# A minibinder for an HTH iclR-type domain-containing protein

The target is an HTH iclR-type domain-containing protein from Candidatus Diapherotrites.

Target sequence: MDVDPSRVSFKIVVKKVERPFSHDPLDEFEWLCQTLGFLEPIDKDKTAASIFKVMLAASDKGQALTSTAIADRIGMSRTAVINHLNNLMRSGIVVRAGKYYMLRSRSMLRTIEEIQEDVERIFQKMKKTALEIDQELGVIPEPKE

Starting binder sequence: EEEEEEFEAIAEEKGTVLLLFYSKKGDVVNLSAKVLRYNPDVSESELERIIYRAQFEFLEFVEKYEEEEEEQ

All structures and changes in binding described here are computed predictions, unconfirmed by experiment.

## The binder's helix and the target's Ala97

Round 1 tests L59A+E67A on the starting design. In the binder's helix, Leu59 rests on the target's Ala97 and Tyr100, while Glu67 only grazes its Gly98. The pair is predicted to destabilize the complex. The binder's Ala59 loses Tyr100 and scarcely reaches Ala97, and its Ala67 has no lasting contact. Lost hydrophobic packing probably outweighs a new salt bridge from binder Glu48 to target Arg106. The starting design remains the current lead.

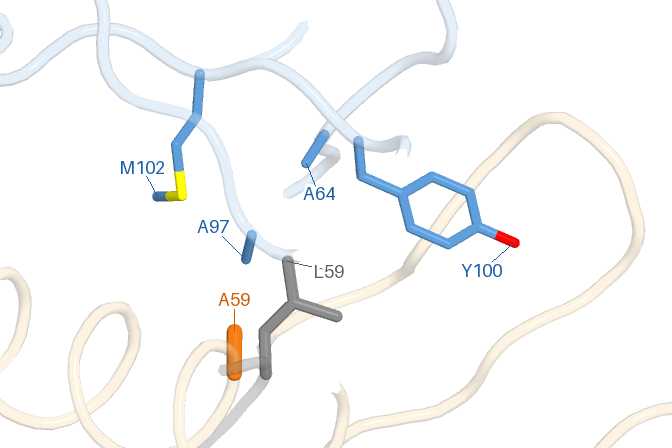
L59A, with the old side chain in gray, the new one in orange, and target residues Ala64, Ala97, Tyr100 and Met102 in blue. Throughout, dashed lines are the polar contacts of just the one model drawn; a bond that most other predictions lack is treated as absent in the text.

Round 2 combines D27A+F56Y+L59F+K64E. The binder's loop residue Asp27 hydrogen-bonds to target Thr66 and touches Thr68. Its Phe56 covers the target's Val95, Arg96, Ala97 and Met102, with Leu59 alongside, while its Lys64 has no regular partner. A large destabilization is predicted, and the binder can no longer be placed reliably. Removing a hydrogen-bonding side chain and enlarging two packed ones could each contribute.

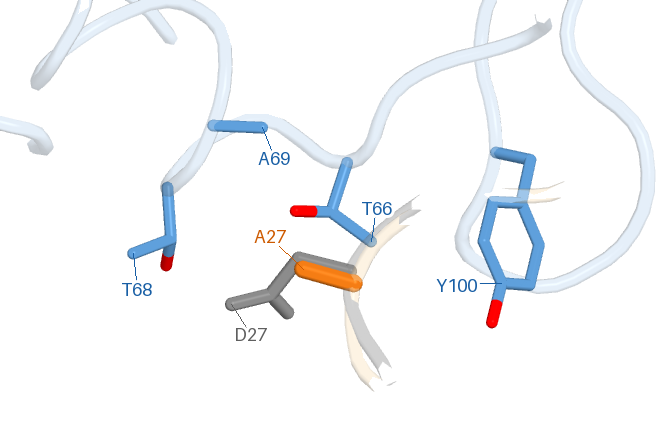
D27A beside target Thr66, Thr68, Ala69 and Tyr100.

Round 3 shortens two helix residues with E63D+E67S. The binder's Glu63 lies against target Ala97, Gly98 and Tyr100, and its Glu67 brushes Gly98. These substitutions are predicted to destabilize the complex severely, leaving the binding mode uncertain. Aspartate keeps the charge but has one methylene fewer, so reach may be what matters at position 63, though the serine could share the blame.

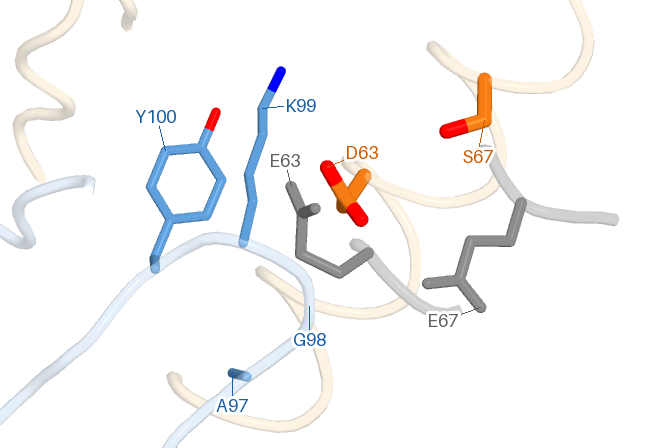
E63D+E67S near target Ala97, Gly98, Lys99 and Tyr100.

## The paired strands and the surface around the target's Met102

Round 4 brings K24D+L31H+E60R. The binder's Lys24, on its second strand, leans on target Tyr100, and its Glu60 touches Ala97. Its Leu31, on the third strand, makes a backbone hydrogen bond to target Gly62 and sets its side chain on Met102. The complex is predicted to be much less stable, with no dependable arrangement. A polar histidine may suit the methionine poorly, but two charge reversals cloud that reading.

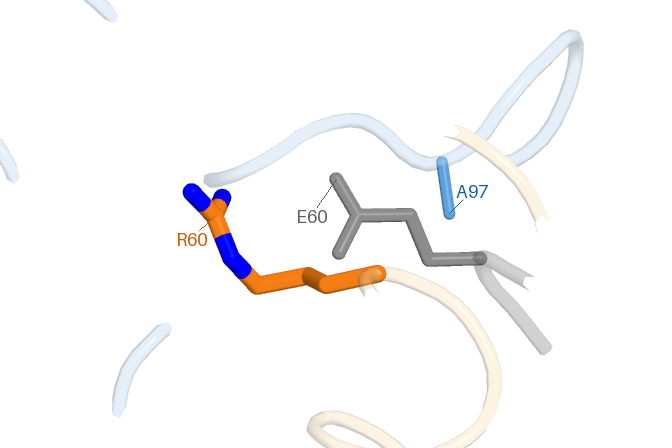
E60R next to target Ala97.

Round 5, K24M+L31S, again alters the binder residues that meet target Tyr100 and Met102. Strong destabilization is predicted, and no convincing bound structure emerges. Methionine keeps much of lysine's aliphatic length, whereas serine gives up most of leucine's nonpolar surface, so I suspect position 31 more.

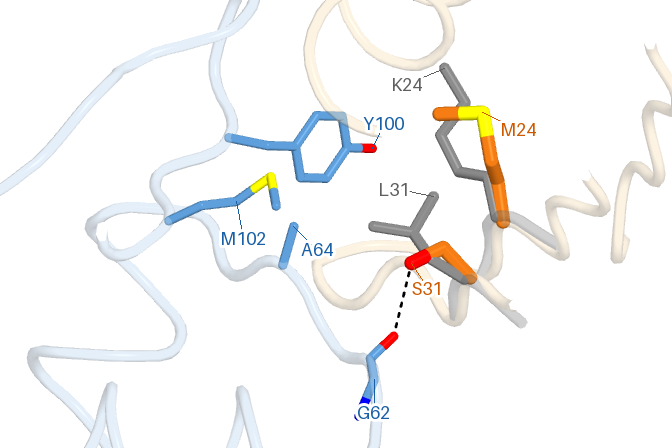
L31S+K24M with target Gly62, Ala64, Tyr100 and Met102.

In round 6, L59F+E63Q changes two binder helix residues that both contact the target's Ala97 and Tyr100. This is predicted to destabilize the complex greatly, and the binder's position becomes doubtful. Glutamine is nearly the same shape as glutamate, which points to crowding by the phenylalanine, although the lost charge may also count.

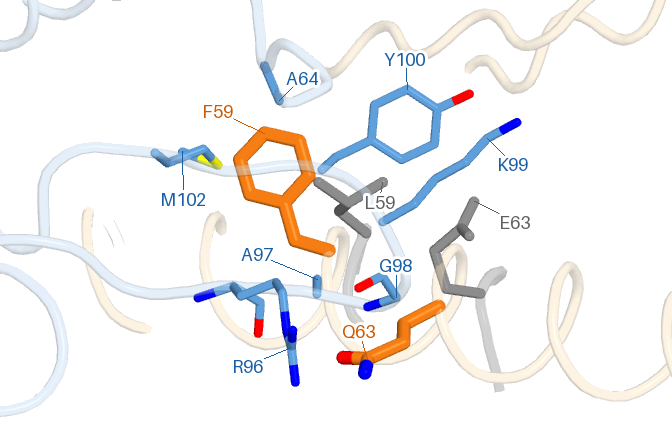
L59F+E63Q overlaid on the lead's pose, among target residues including Ala97, Gly98 and Tyr100.

Round 7 tries V29I+L31A+Y52L. The binder's Val29 pairs its backbone with target Ala64 and touches Tyr100, and its Leu31 sits on Met102. Its helix residue Tyr52 spreads over target Met102, Leu103, Arg104 and Arg106 and hydrogen-bonds to the Leu103 backbone. The prediction is a sharp drop in complex stability, without a trustworthy pose. Met102 probably loses cover from both strand and helix, and leucine has no hydroxyl to offer Leu103.

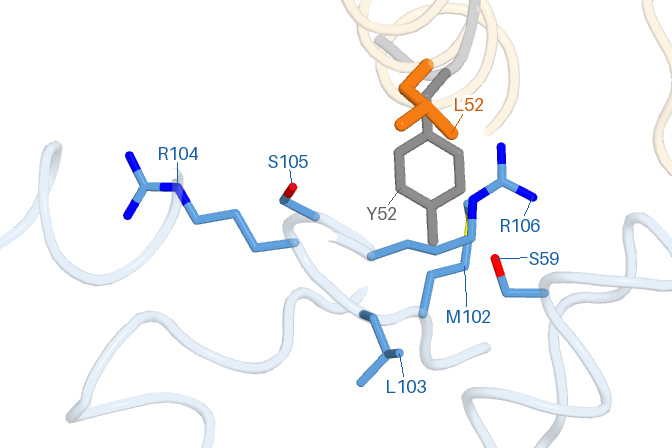
Y52L overlaid on the lead's pose, beside the target stretch from Met102 to Arg106.

Round 8 is N30D+L31E+Y52N. The binder's Asn30 hydrogen-bonds to target Gln63, while its Leu31 and Tyr52 share Met102. Together the substitutions are predicted to destabilize the complex heavily, and the interface cannot be resolved. A plausible cause is that a charged and a small polar side chain now stand where the methionine had nonpolar company.

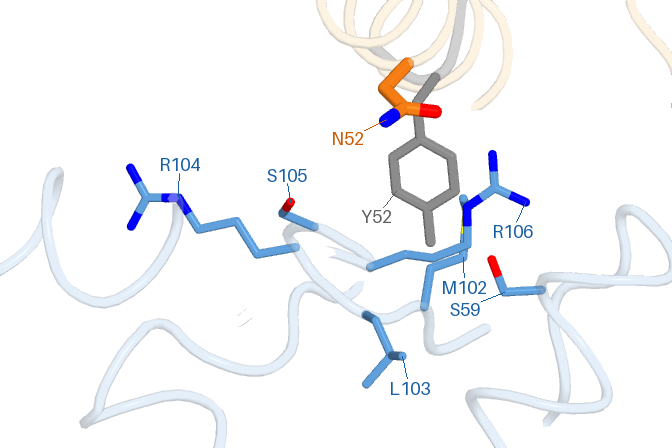
Y52N overlaid on the lead's pose, with target Met102, Leu103, Arg104, Ser105 and Arg106.

## The binder's loop and its neighbors along the target's Ala64 and Thr66

Round 9 introduces D27H+V29Y. The binder's Asp27 engages target Thr66 through both backbone and side chain, and its Val29 lies between target Ala64 and Tyr100. The complex is predicted to be destabilized by a wide margin, with no clear docking geometry. Either ring might be too bulky to let the two backbones stay paired.

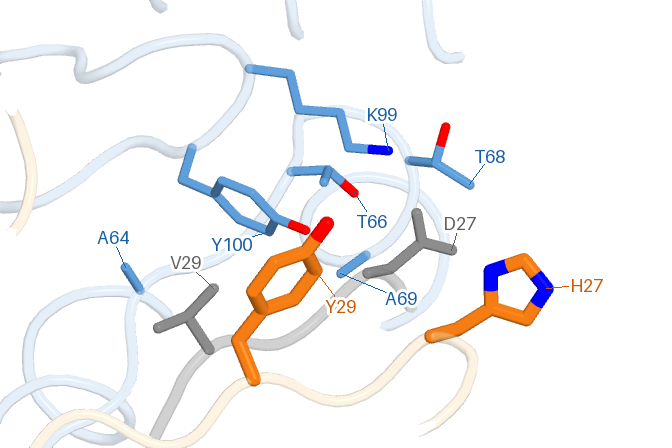
D27H+V29Y overlaid on the lead's pose, near target Ala64, Thr66, Thr68 and Tyr100.

Round 10 makes V29A+E48D. The binder's Val29 is the residue facing target Ala64 and Tyr100, and its helix residue Glu48 has no persistent contact in the current lead. This pair is predicted to stabilize the complex, and the variant becomes the current lead. The binder's Ala29 keeps both the backbone bond and the Tyr100 contact, its Asp48 just reaches target Arg106, and its Asp27 now also touches Ala69. A small side chain seems sufficient at position 29, and the acid may attract the arginine, but neither clearly explains the gain.

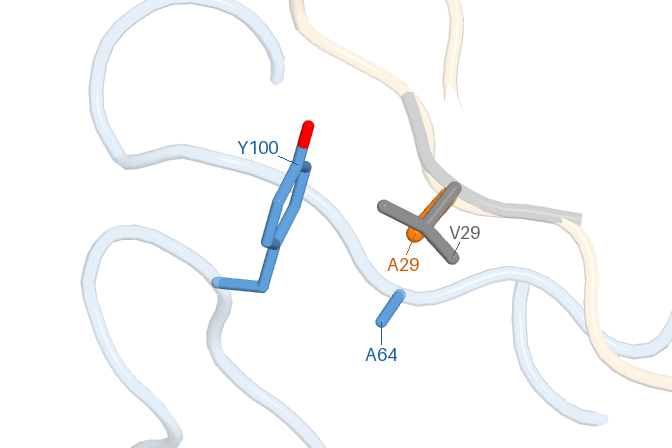
V29A between target Ala64 and Tyr100.

Round 11 applies D27V+L59Y+E63D to the new lead. The binder's Asp27 contacts target Thr66, Thr68 and Ala69, while its Leu59 and Glu63 cover Ala97 and Tyr100. Major destabilization is predicted, and the binder finds no well-defined seat. Valine cannot make a side-chain hydrogen bond to Thr66, and the other two substitutions echo the aromatic at 59 and the shortened acid at 63 of earlier rounds.

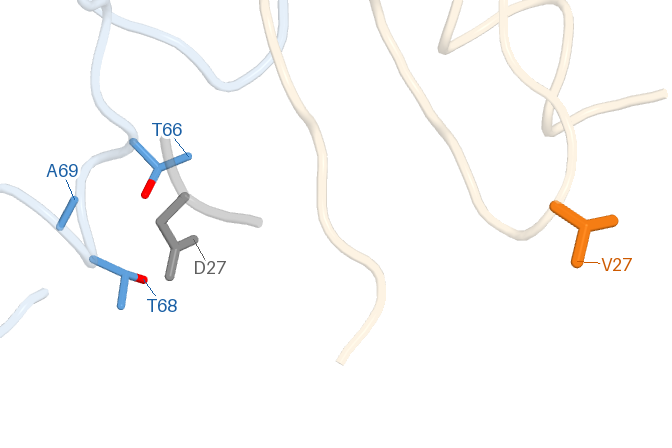
D27V overlaid on the lead's pose, beside target Thr66, Thr68 and Ala69.

Round 12 pairs K24Y+D27H, replacing the binder's lysine on target Tyr100 and its aspartate on Thr66. The variant is predicted to destabilize the complex substantially, and its placement is unreliable. Every replacement of Asp27 so far accompanies a large loss, suggesting a need for a compact hydrogen-bond acceptor, though none is tested alone.

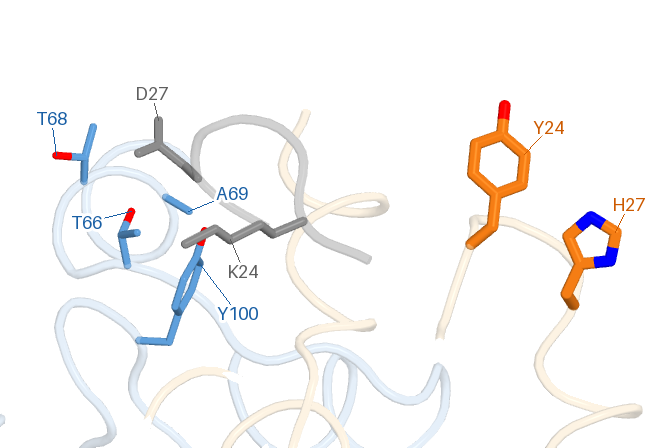
D27H+K24Y overlaid on the lead's pose, with target Thr66, Thr68, Ala69 and Tyr100.

Round 13 uses G26M+Y52K. The binder's Gly26 hydrogen-bonds through its backbone to target Tyr100. Its Tyr52 now lies on target Met102, Ser105 and Arg106, still bonded to the Leu103 backbone. Predicted stability of the complex falls steeply, and no credible pose remains. The loop may need a conformation that favors glycine, while lysine trades a broad ring for a positive charge near Arg106.

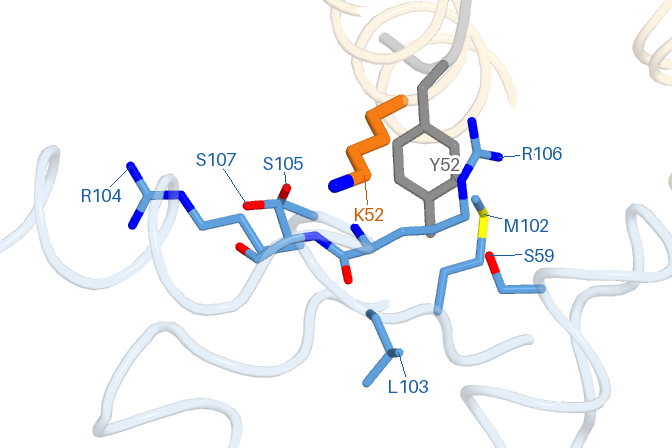
Y52K overlaid on the lead's pose, along the target stretch from Met102 to Ser107.

## Where the binder's sheet and helix flank the site

Round 14 combines V28Y+A29L+R49E+F56D. On the binder's strand, Val28 touches target Gln63 and Leu65, and Ala29 meets Ala64 and Tyr100. On its helix, Arg49 lies against the like-charged target Arg110, and Phe56 covers Val95, Arg96, Ala97 and Met102. The set is predicted to be strongly destabilizing, leaving the complex poorly defined. Any relief of charge repulsion is presumably swamped by a crowded strand or by an aspartate on a largely hydrophobic patch.

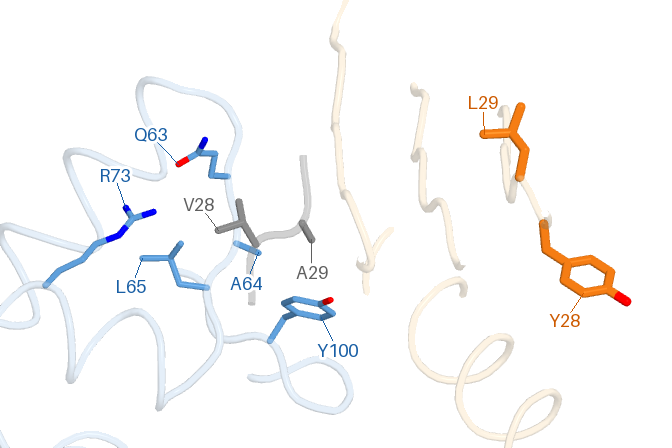
A29L+V28Y overlaid on the lead's pose, near target Gln63, Ala64, Leu65, Arg73 and Tyr100.

Round 15 tests N30P+L31V+D48R+F56H. The binder's Asn30 bonds to target Gln63, its Leu31 and Phe56 both touch Met102, and its Asp48 skims Arg106. The complex is predicted to be far less stable, with no settled orientation. Proline tends to distort a strand, valine and histidine offer less nonpolar surface, and arginine may repel Arg106, so no single cause stands out.

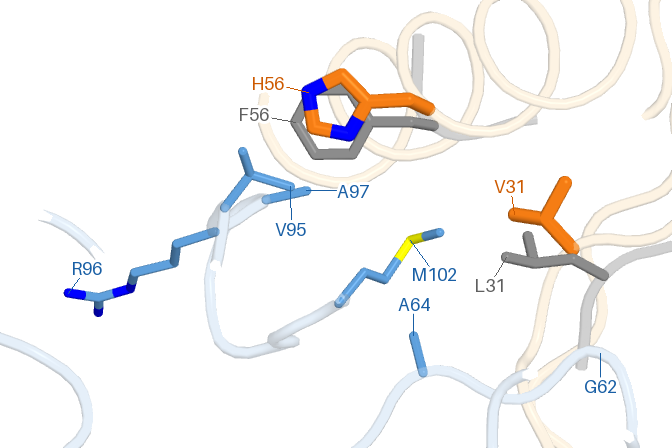
F56H+L31V overlaid on the lead's pose, with target Gly62, Ala64, Val95, Arg96, Ala97 and Met102.

Round 16 makes E13V+V17K+E57N, on the binder's first strand, second strand and helix respectively. None of the old residues is in sustained contact with the target. The substitutions are predicted to stabilize the complex, and all three pass into the current lead. The new side chains also stay clear of the target, and the only gain is that binder Glu60 touches target Ala97 again, as it does at the start. The contacts do not account for the result, which may reflect the binder's own fold or charge.

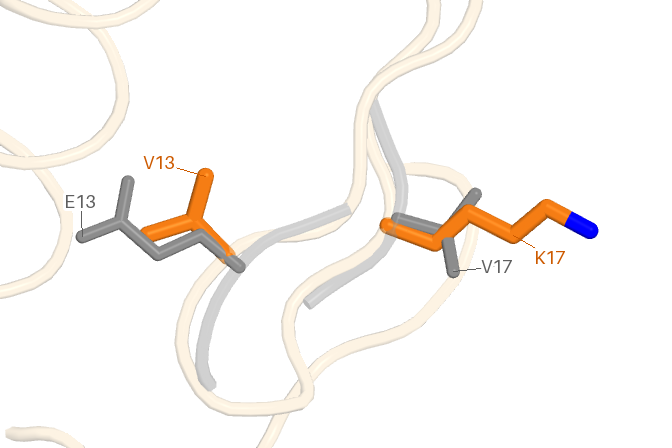
E13V+V17K, with no target residue near enough to be drawn.

Round 17 changes the binder's sheet with Y22F+A29V+L31F+V35I. Its Tyr22 grazes target Tyr100, Ala29 meets Ala64 and Tyr100, Leu31 meets Gly62 and Met102, and Val35 has no regular target contact. Stabilization of the complex is predicted, making this the current lead. The binder's Phe31 keeps the backbone bond and now lies across target Gly62, Gln63 and Ala64 as well as Met102. The restored Val29 has the same partners as alanine, while Phe22 and Ile35 make no lasting target contact. The broader ring at position 31 is the likeliest contributor, though it is not isolated.

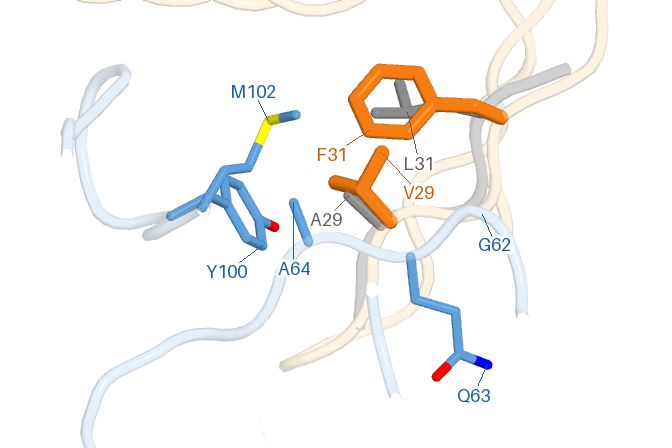
L31F+A29V against target Gly62, Gln63, Ala64, Tyr100 and Met102.

Round 18 is K24D+V28S+N30D+R49D. The binder's Lys24 rests on target Tyr100, its Val28 on Gln63 and Leu65, and its Arg49 on Arg110, while its Asn30 bonds to Gln63. These are predicted to destabilize the complex greatly, so the current lead stands. The binder's Asp24 still touches Tyr100 and adds a hydrogen bond to it, and Asp30 keeps the bond to Gln63. However, Ser28 only brushes the target, and Asp27 loses its packing on Thr66 and Thr68 and its side-chain bond to Thr66. Asp49 merely swaps one like-charged neighbor for another, target Glu114. Looser packing along the strand and loop, with added negative charge, probably explains the loss.

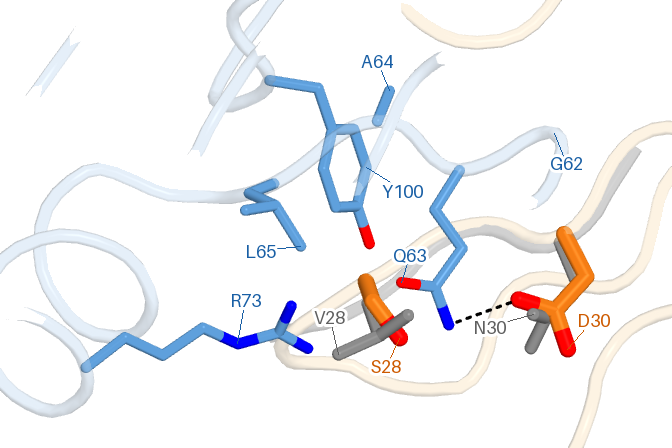
V28S+N30D near target residues including Gln63, Ala64, Leu65 and Arg73.

## The complete interface

The best design is the round 17 variant, which differs from the start by E13V+V17K+Y22F+L31F+V35I+E48D+E57N. Its complex is predicted to be much more stable than the starting one, with a confidently modelled interface that includes a salt bridge from binder Arg53 to target Glu114.

Final binder sequence: EEEEEEFEAIAEVKGTKLLLFFSKKGDVVNFSAKILRYNPDVSESELDRIIYRAQFNFLEFVEKYEEEEEEQ

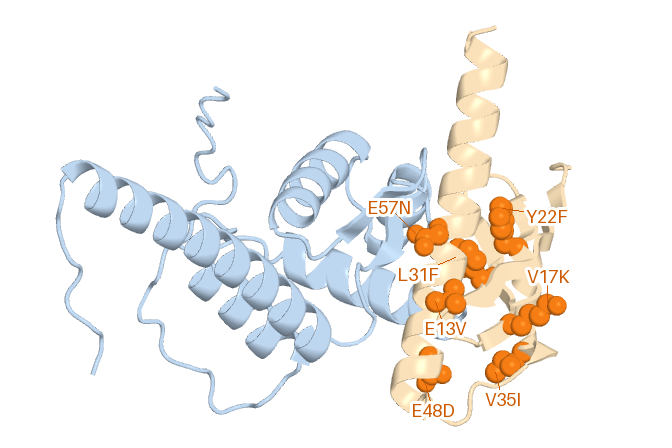
The whole final complex, with the target in pale blue, the binder in pale orange and side chains that differ from the start as orange spheres.

The predictions favor a binder whose loop and strand pair, backbone to backbone, with the target's Gly62, Ala64 and Thr66. Along that edge, the binder does best with glycine at 26, aspartate at 27, valine at 28, alanine or valine at 29, a hydrogen-bonding residue such as asparagine at 30, and a large hydrophobe at 31, preferably phenylalanine. Lysine at 24 stays against the target's Tyr100.

On the binder's helix, they favor Tyr52 for the target's Met102 and Leu103 backbone, Phe56 for its Val95 to Ala97 strand and Met102, and Leu59 and a full-length Glu63 for its Ala97 and Tyr100.

They disfavor small or polar residues at binder positions 31 and 52, polar ones at 56, anything larger than valine at 29, and either alanine or an aromatic at 59. An acid at binder position 49 is no simple fix, since target Glu114 lies nearby as well as Arg110. Because every round changes several residues together, these preferences are inferred from combinations rather than established for single positions.